# Editing a minibinder against a GCN5-related N-acetyltransferase

Our target is a GCN5-related N-acetyltransferase from Sediminispirochaeta.

Target sequence: MIRPATIEDTKPIAHIIIKAWEQAYTGIIDPDYPKNMKESTFIDIIGSNILQERETIFLYEDHAQIRGFISGKRQEGTYDCQVIGFYILPEYQGKGIGTALLSHMKHHFKAQGCKAMIIWTLLHAKNNSFYKNQGGIASENAQLEIGSRRYPGVGFSYTL

Starting minibinder: MDIEEFMDLLLILLKRYGVDEEDVDFEDARKLIEMLLNGEITEEEAEEYVKEALKDNKKYLEVMMEIIEQVIILKGRDIN

Predicted starting complex, target first:
């Protein structure tokens, strides 16, 4: 079941983010970067963003457990919205949860009048075929700063 | 992450550490964080500045040292 997050969900969301960073980019980024991430900081920032309406977060919940989430924001420029967090717990990947969450966010931003959405990821990330299979076009390239290092990145764009 | 998210984190940490907001130069803090985000100063340069500027307010120094570290770590949060 997909539902909006509240500030009561910040701790499970923060846990998912850290777990995903520890696993998703193994062998690609500095292995010390995830070790420097603090759960309390994510709780604080995500909570503030929900209260200030800077971030829209949808959760996939099943059997009273949050199994994944997607977050996004509206913005100025060529892409009038962006997915800024999109994580599924590893044990629940490959079950259609990512497709459902991404579709829900696309409908949400479309209903708000957004025309173009971007999702940034690392160029060499293992999951990039997912974004393409969901209709994303690799429209942007940039050097992305993670910690104190830079990595080649790709932005997948979606027409809404 | 942008400057407003880090300014909110600053307020949260100031409260958590028991720093009186009246002792805080929010314009100076904002400018420092913006310069870090823009790459105009290094982490080390920012740390040297706050160690000297805040040497007489240990709680506020601790908050600013944490903010400087978190800016560097969280610049790339929005990558999926």

Every structure and outcome here comes from computation, not measurement.

## 1. Ile73Val

After Ile73Val, the predicted affinity for the target is about the same. This binder position, in helix 4, keeps its backbone hydrogen bond to the target's Tyr33 and still touches Asn36. The shorter side chain trades packing against Tyr33 for Met37, apparently an even exchange. The starting design remains the running best.

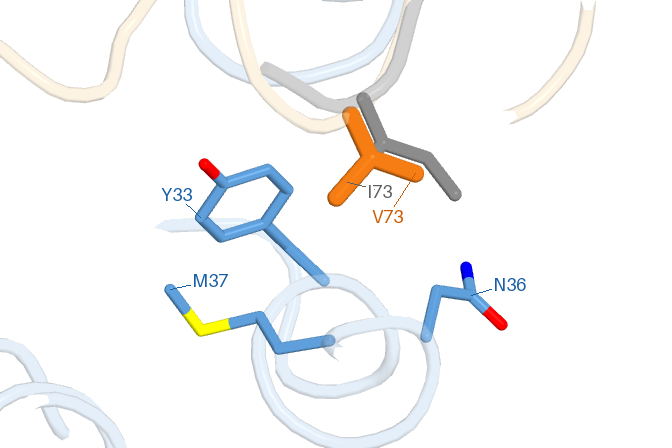
Ile73Val near the target's Tyr33, Asn36 and Met37, with the old side chain gray, the new one orange and target residues blue. Only one of the repeated predictions is pictured each time, with dashes for its possible hydrogen bonds; the text counts only contacts that most of the models share.

## 2. Val71Thr and Ile73Val

Should Val71Thr and Ile73Val be made together, we expect recognition of the target to improve. Val73 now rests against the target's Tyr33, Asn36 and Met37 at once, and the binder's Leu74 gains the target's Thr41 and Ile45. Since valine alone was neutral, we can infer that Thr71 matters, though indirectly, as it makes no lasting target contact. Both edits are carried forward.

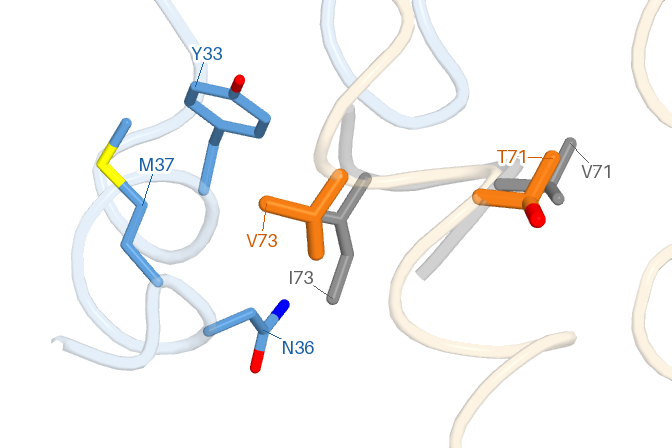
Ile73Val and Val71Thr, with the target's Tyr33, Asn36 and Met37.

## 3. Gly76Ala and Asp78Gly

The Gly76Ala, Asp78Gly variant's modelled grip on the target is tighter than before. Where glycine only grazed the target, alanine's methyl group settles against its Trp21, Tyr33 and Ile146. In the binder's final loop, position 78 gives up a salt bridge to the target's Lys73 and swaps packing against Ile84 for a backbone hydrogen bond with it. Either the added nonpolar contact or glycine's flexibility could help. We keep both edits.

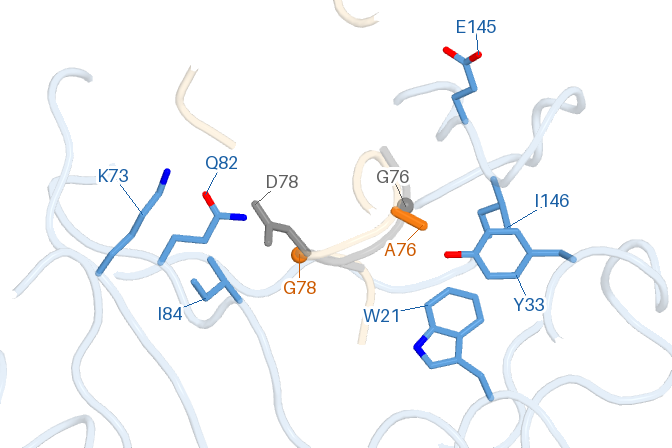
Asp78Gly and Gly76Ala, with the target's Trp21, Tyr33, Lys73, Ile84 and Ile146.

## 4. Glu4Gly and Glu69Gln

For the Glu4Gly, Glu69Gln variant, predicted affinity relative to the running best stays level. Before and after, binder position 4 only brushes the target's Arg54, and position 69 its Asn36. These peripheral charges seem dispensable, and the running best stands.

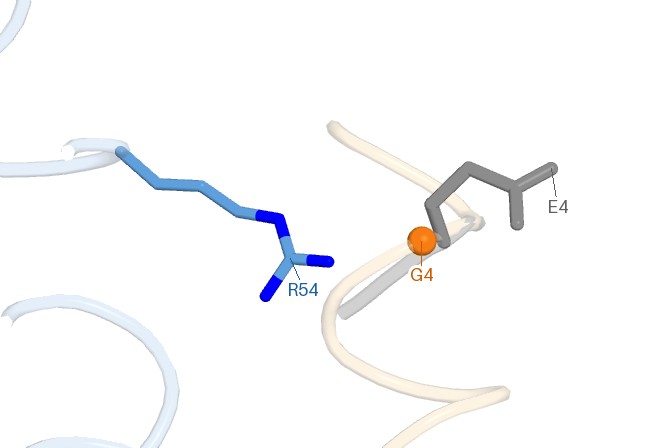
Glu4Gly beside the target's Arg54.

## 5. Gln70Glu

After Gln70Glu, the computed affinity is lower. Both side chains hydrogen-bond to the target's Thr41, but glutamate loses the bond to Asn36's backbone and the packing against Lys38. Why might that be? Glutamine's amide can donate a hydrogen to a backbone carbonyl, and a charged carboxylate cannot. The binder keeps Gln70.

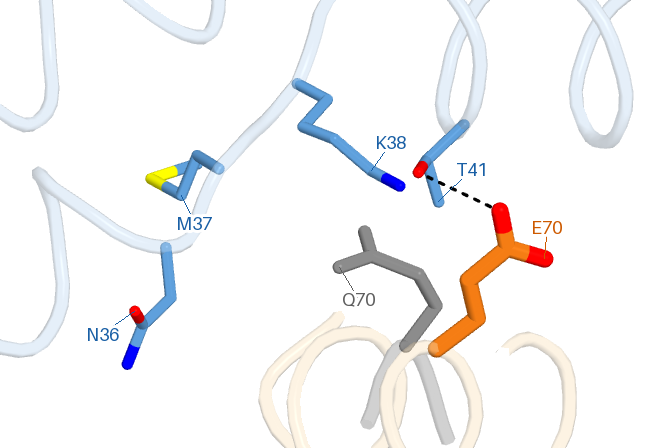
Gln70Glu among the target's Asn36, Met37, Lys38 and Thr41.

## 6. Glu5Asp

Should Glu5Asp be made, recognition is predicted to deteriorate sharply. In the binder's first helix, Glu5 hydrogen-bonds to the target's Asn49 and lies against Asn49 and Arg54. Aspartate, one carbon shorter, forms a salt bridge with Arg54 but loses Asn49. Charge alone seems insufficient here, so we retain glutamate.

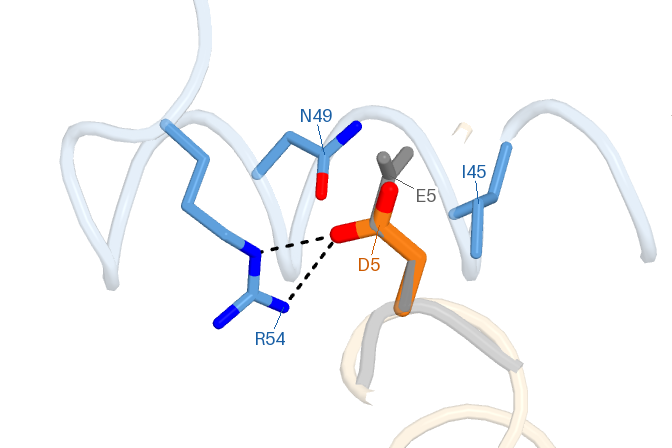
Glu5Asp with the target's Ile45, Asn49 and Arg54.

## 7. Phe6Val

The Phe6Val variant's predicted grip is tighter than before. Neither side chain has a sustained target contact, so the effect is presumably indirect, perhaps through how the binder's helices sit together. Its Gln70 gains a hydrogen bond to the backbone of the target's Lys38, and its Leu74 regains the target's Ile45, lost in step 3. This becomes the running best.

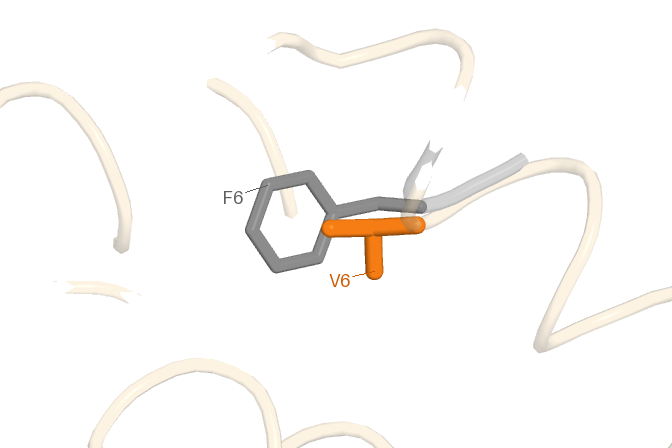
Phe6Val, with no target residue close enough to draw.

## 8. Glu5Ala and Arg77Gly

For the Glu5Ala, Arg77Gly variant, modelled affinity falls. Ala5 still touches the target's Arg54 but loses Asn49. Gly77 surrenders both things arginine offered: packing against the target's Phe42 and a salt bridge with Glu55. Either loss could be responsible, and we adopt neither edit.

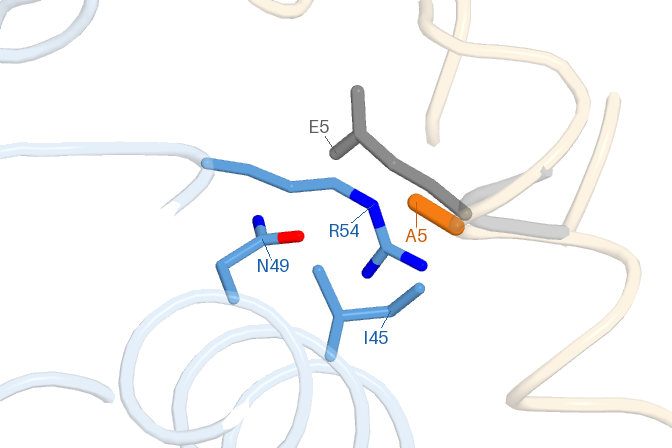
Glu5Ala with the target's Ile45, Asn49 and Arg54.

## 9. Met1Val and Asn57Glu

After Met1Val and Asn57Glu, the expected affinity is essentially unchanged. Neither of these binder loop positions held a stable target contact, and afterwards Val1 merely skims the target's Ile45. With little gained, we stay with the running best.

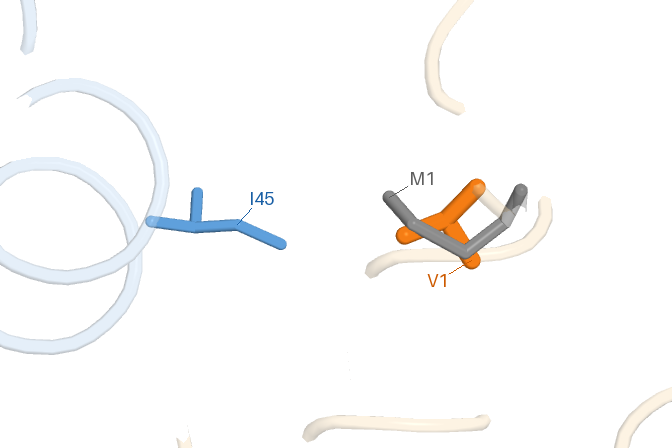
Met1Val near the target's Ile45.

## 10. Leu74Met

Should Leu74Met be made, we expect recognition to deteriorate. Methionine meets the same target residues as leucine: Thr41, Phe42 and Ile45. Nearby, though, the binder's Val73 loses the target's Phe42, and its Gln70 loses the bond to the target's Lys38. Branched leucine may seat the helix better than flexible methionine, and it stays.

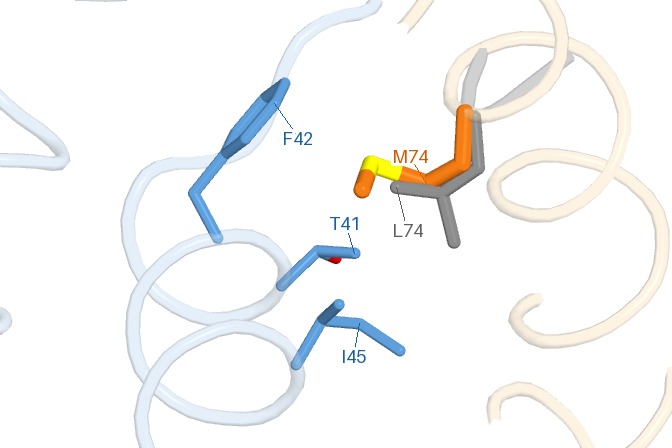
Leu74Met against the target's Thr41, Phe42 and Ile45.

## 11. Arg16Trp

The Arg16Trp variant's computed grip is looser than before. Arginine in helix 1 forms a salt bridge with the target's Asp44, while tryptophan finds no lasting partner. An uncharged ring seems a poor match for this acidic spot, so we keep arginine.

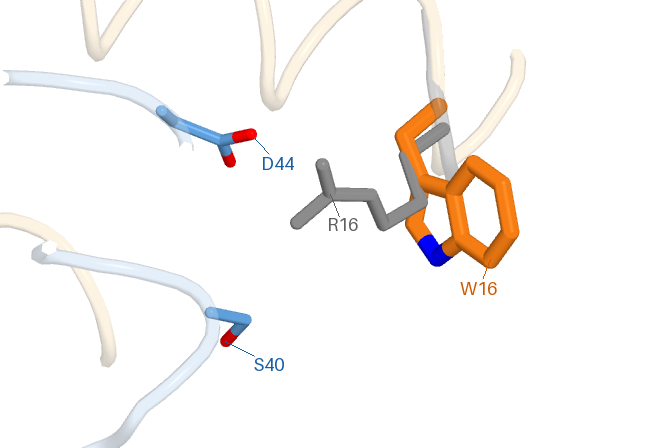
Arg16Trp near the target's Ser40 and Asp44.

## 12. Glu66Thr and Ile72Thr

For the Glu66Thr, Ile72Thr variant, predicted affinity falls. Thr66 loses glutamate's salt bridge to the target's Lys38 and hardly reaches that residue. Thr72 still meets the target's Gly147, but with a smaller, more polar side chain. We cannot divide the cost between them, and both are dropped.

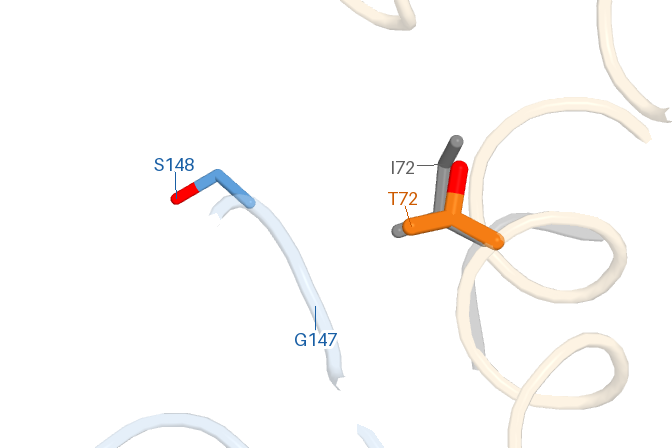
Ile72Thr beside the target's Gly147 and Ser148.

## 13. Lys51Arg and Glu66Phe

After Lys51Arg and Glu66Phe, the modelled affinity is about the same. Binder position 51, in helix 3, engages the target with neither side chain. Phe66 replaces the salt bridge to the target's Lys38 with packing against it. So that bridge looks replaceable, perhaps because a ring can lie along lysine's carbon chain. The running best is unchanged.

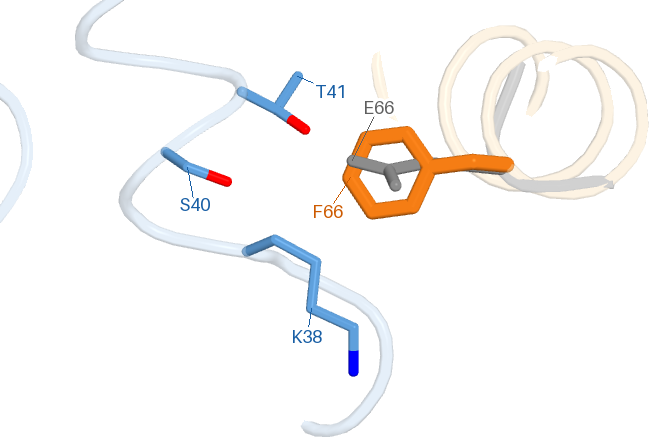
Glu66Phe with the target's Lys38, Ser40 and Thr41.

## 14. Glu66Tyr and Ala76Arg

Should Glu66Tyr and Ala76Arg be made, recognition is predicted to deteriorate. Tyr66 trades the salt bridge for packing against the target's Lys38 and hydrogen bonds to Ser40 and Thr41. Arg76 exchanges the target's Tyr33 for Tyr25, while the binder's Ile79 loses the target's Trp21. Since a ring was tolerated at 66, we might suspect the long, charged arginine among aromatic residues, but this step does not isolate it. Neither edit is kept.

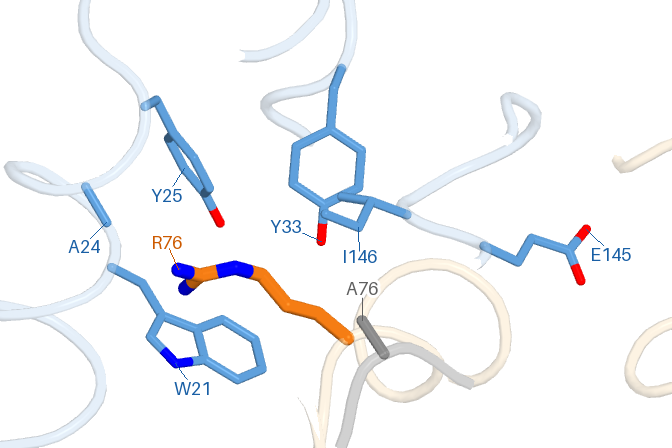
Ala76Arg among the target's Trp21, Tyr25, Tyr33 and Ile146.

## 15. Glu5Asp and Asn80Tyr

The Glu5Asp, Asn80Tyr variant's predicted grip is far looser than before. The binder's terminal Asn80 hydrogen-bonds through its backbone to the target's Tyr25, Trp120 and Thr121, and through its side chain to the backbones of Val83, Gly85, Phe86 and Trp120. Tyrosine loses that whole network, lying instead against Ile84, Gly85 and Tyr87.

That looks costly, but remember that Glu5Asp alone gave a large drop, so we cannot apportion this one. Here Asp5 does bond to the target's Asn49, as well as Arg54. We discard both edits.

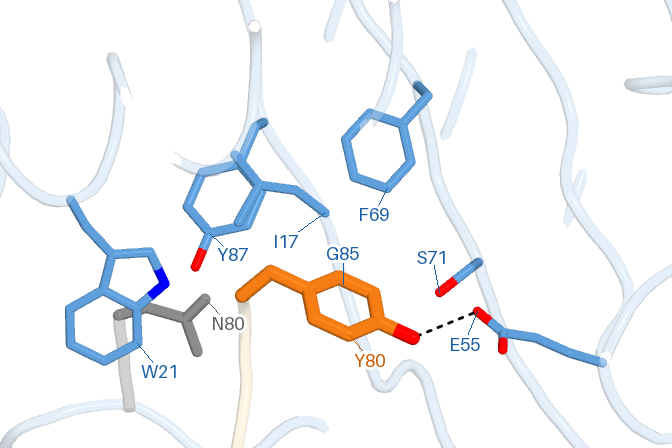
Asn80Tyr, with the old binder laid onto the new pose, near the target's Trp21, Gly85 and Tyr87.

## 16. Glu4Val and Val73Lys

For the Glu4Val, Val73Lys variant, computed affinity falls steeply. Position 4 still only grazes the target's Arg54. Lys73 in the binder adds a hydrogen bond to the backbone of the target's Tyr33 but loses Asn36 and Phe42. Because position 4 tolerated change earlier, the likelier cause is a charge in a largely nonpolar site. Both edits are set aside.

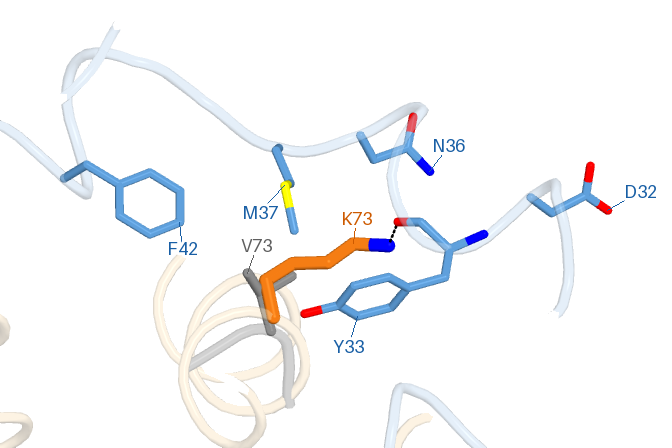
Val73Lys among the target's Tyr33, Asn36, Met37 and Phe42.

## 17. Glu5Met and Ala76Leu

After Glu5Met and Ala76Leu, the expected affinity is much lower. Met5 touches the target's Ile45 and Asn49 but loses the hydrogen bond and the Arg54 contact. Leu76 keeps the target's Trp21 and Ile146 while trading Tyr33 for Met37. The missing polar bond, crowding at 76, or both could explain this. We carry neither forward.

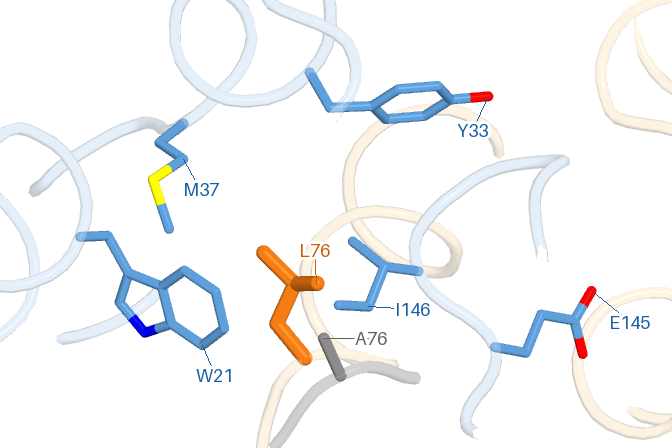
Ala76Leu among the target's Trp21, Tyr33, Met37 and Ile146.

## 18. Arg16Gln and Ile72Leu

Should Arg16Gln and Ile72Leu be made, we expect recognition to deteriorate. Gln16 reduces the salt bridge with the target's Asp44 to a hydrogen bond. Leu72 only brushes the target's Tyr33 and Gly147, whereas isoleucine sat against Gly147. Either could contribute, and the running best stands.

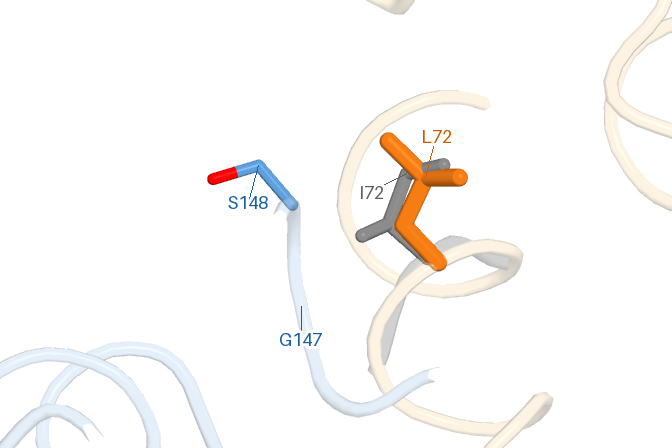
Ile72Leu beside the target's Gly147 and Ser148.

## What this target wants

The best design overall comes from step 7 and carries Phe6Val, Val71Thr, Ile73Val, Gly76Ala and Asp78Gly. It is predicted to bind far better than the start, and its interface is modelled with confidence.

Final sequence: MDIEEVMDLLLILLKRYGVDEEDVDFEDARKLIEMLLNGEITEEEAEEYVKEALKDNKKYLEVMMEIIEQTIVLKARGIN

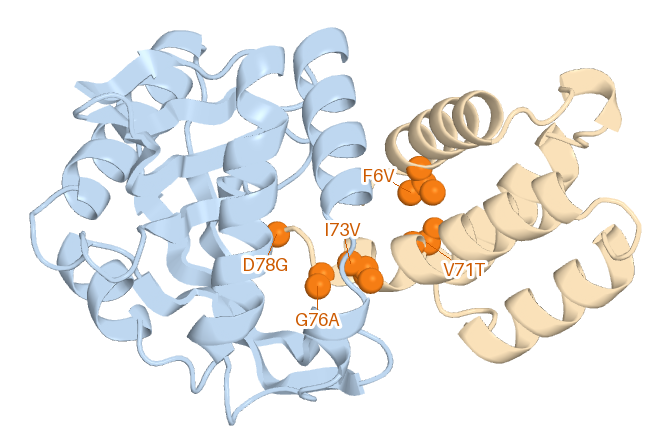
The final complex, with the target pale blue, the binder pale orange and side chains that differ from the start as orange spheres.

Along the binder's helix 1, the predictions favor polar partners: Glu5 for the target's Asn49 and Arg54, and Arg16 for its Asp44. Asp8, never edited, also pairs with the target's Arg54.

In helix 4, they favor Gln70's amide for the target's backbone and Thr41, then closely fitting nonpolar side chains: Ile72, Val73, Leu74 and a small Ala76, which meets the target's Trp21, Tyr33 and Ile146. Position 66 accepts glutamate or phenylalanine beside the target's Lys38.

In the tail, the favored design uses Arg77 for the target's Phe42 and Glu55, Gly78 for backbone pairing, the unedited Ile79 for hydrophobic contact, and Asn80 for its hydrogen-bond network. Outside the interface, Val6 and Thr71 seem to help indirectly.

Finally, the predictions argue against replacing Glu5 or Arg16, or putting glutamate at 70 or methionine at 74. On the evidence of paired edits only, they also discourage lysine at 73, bulk at 76 and tyrosine at 80.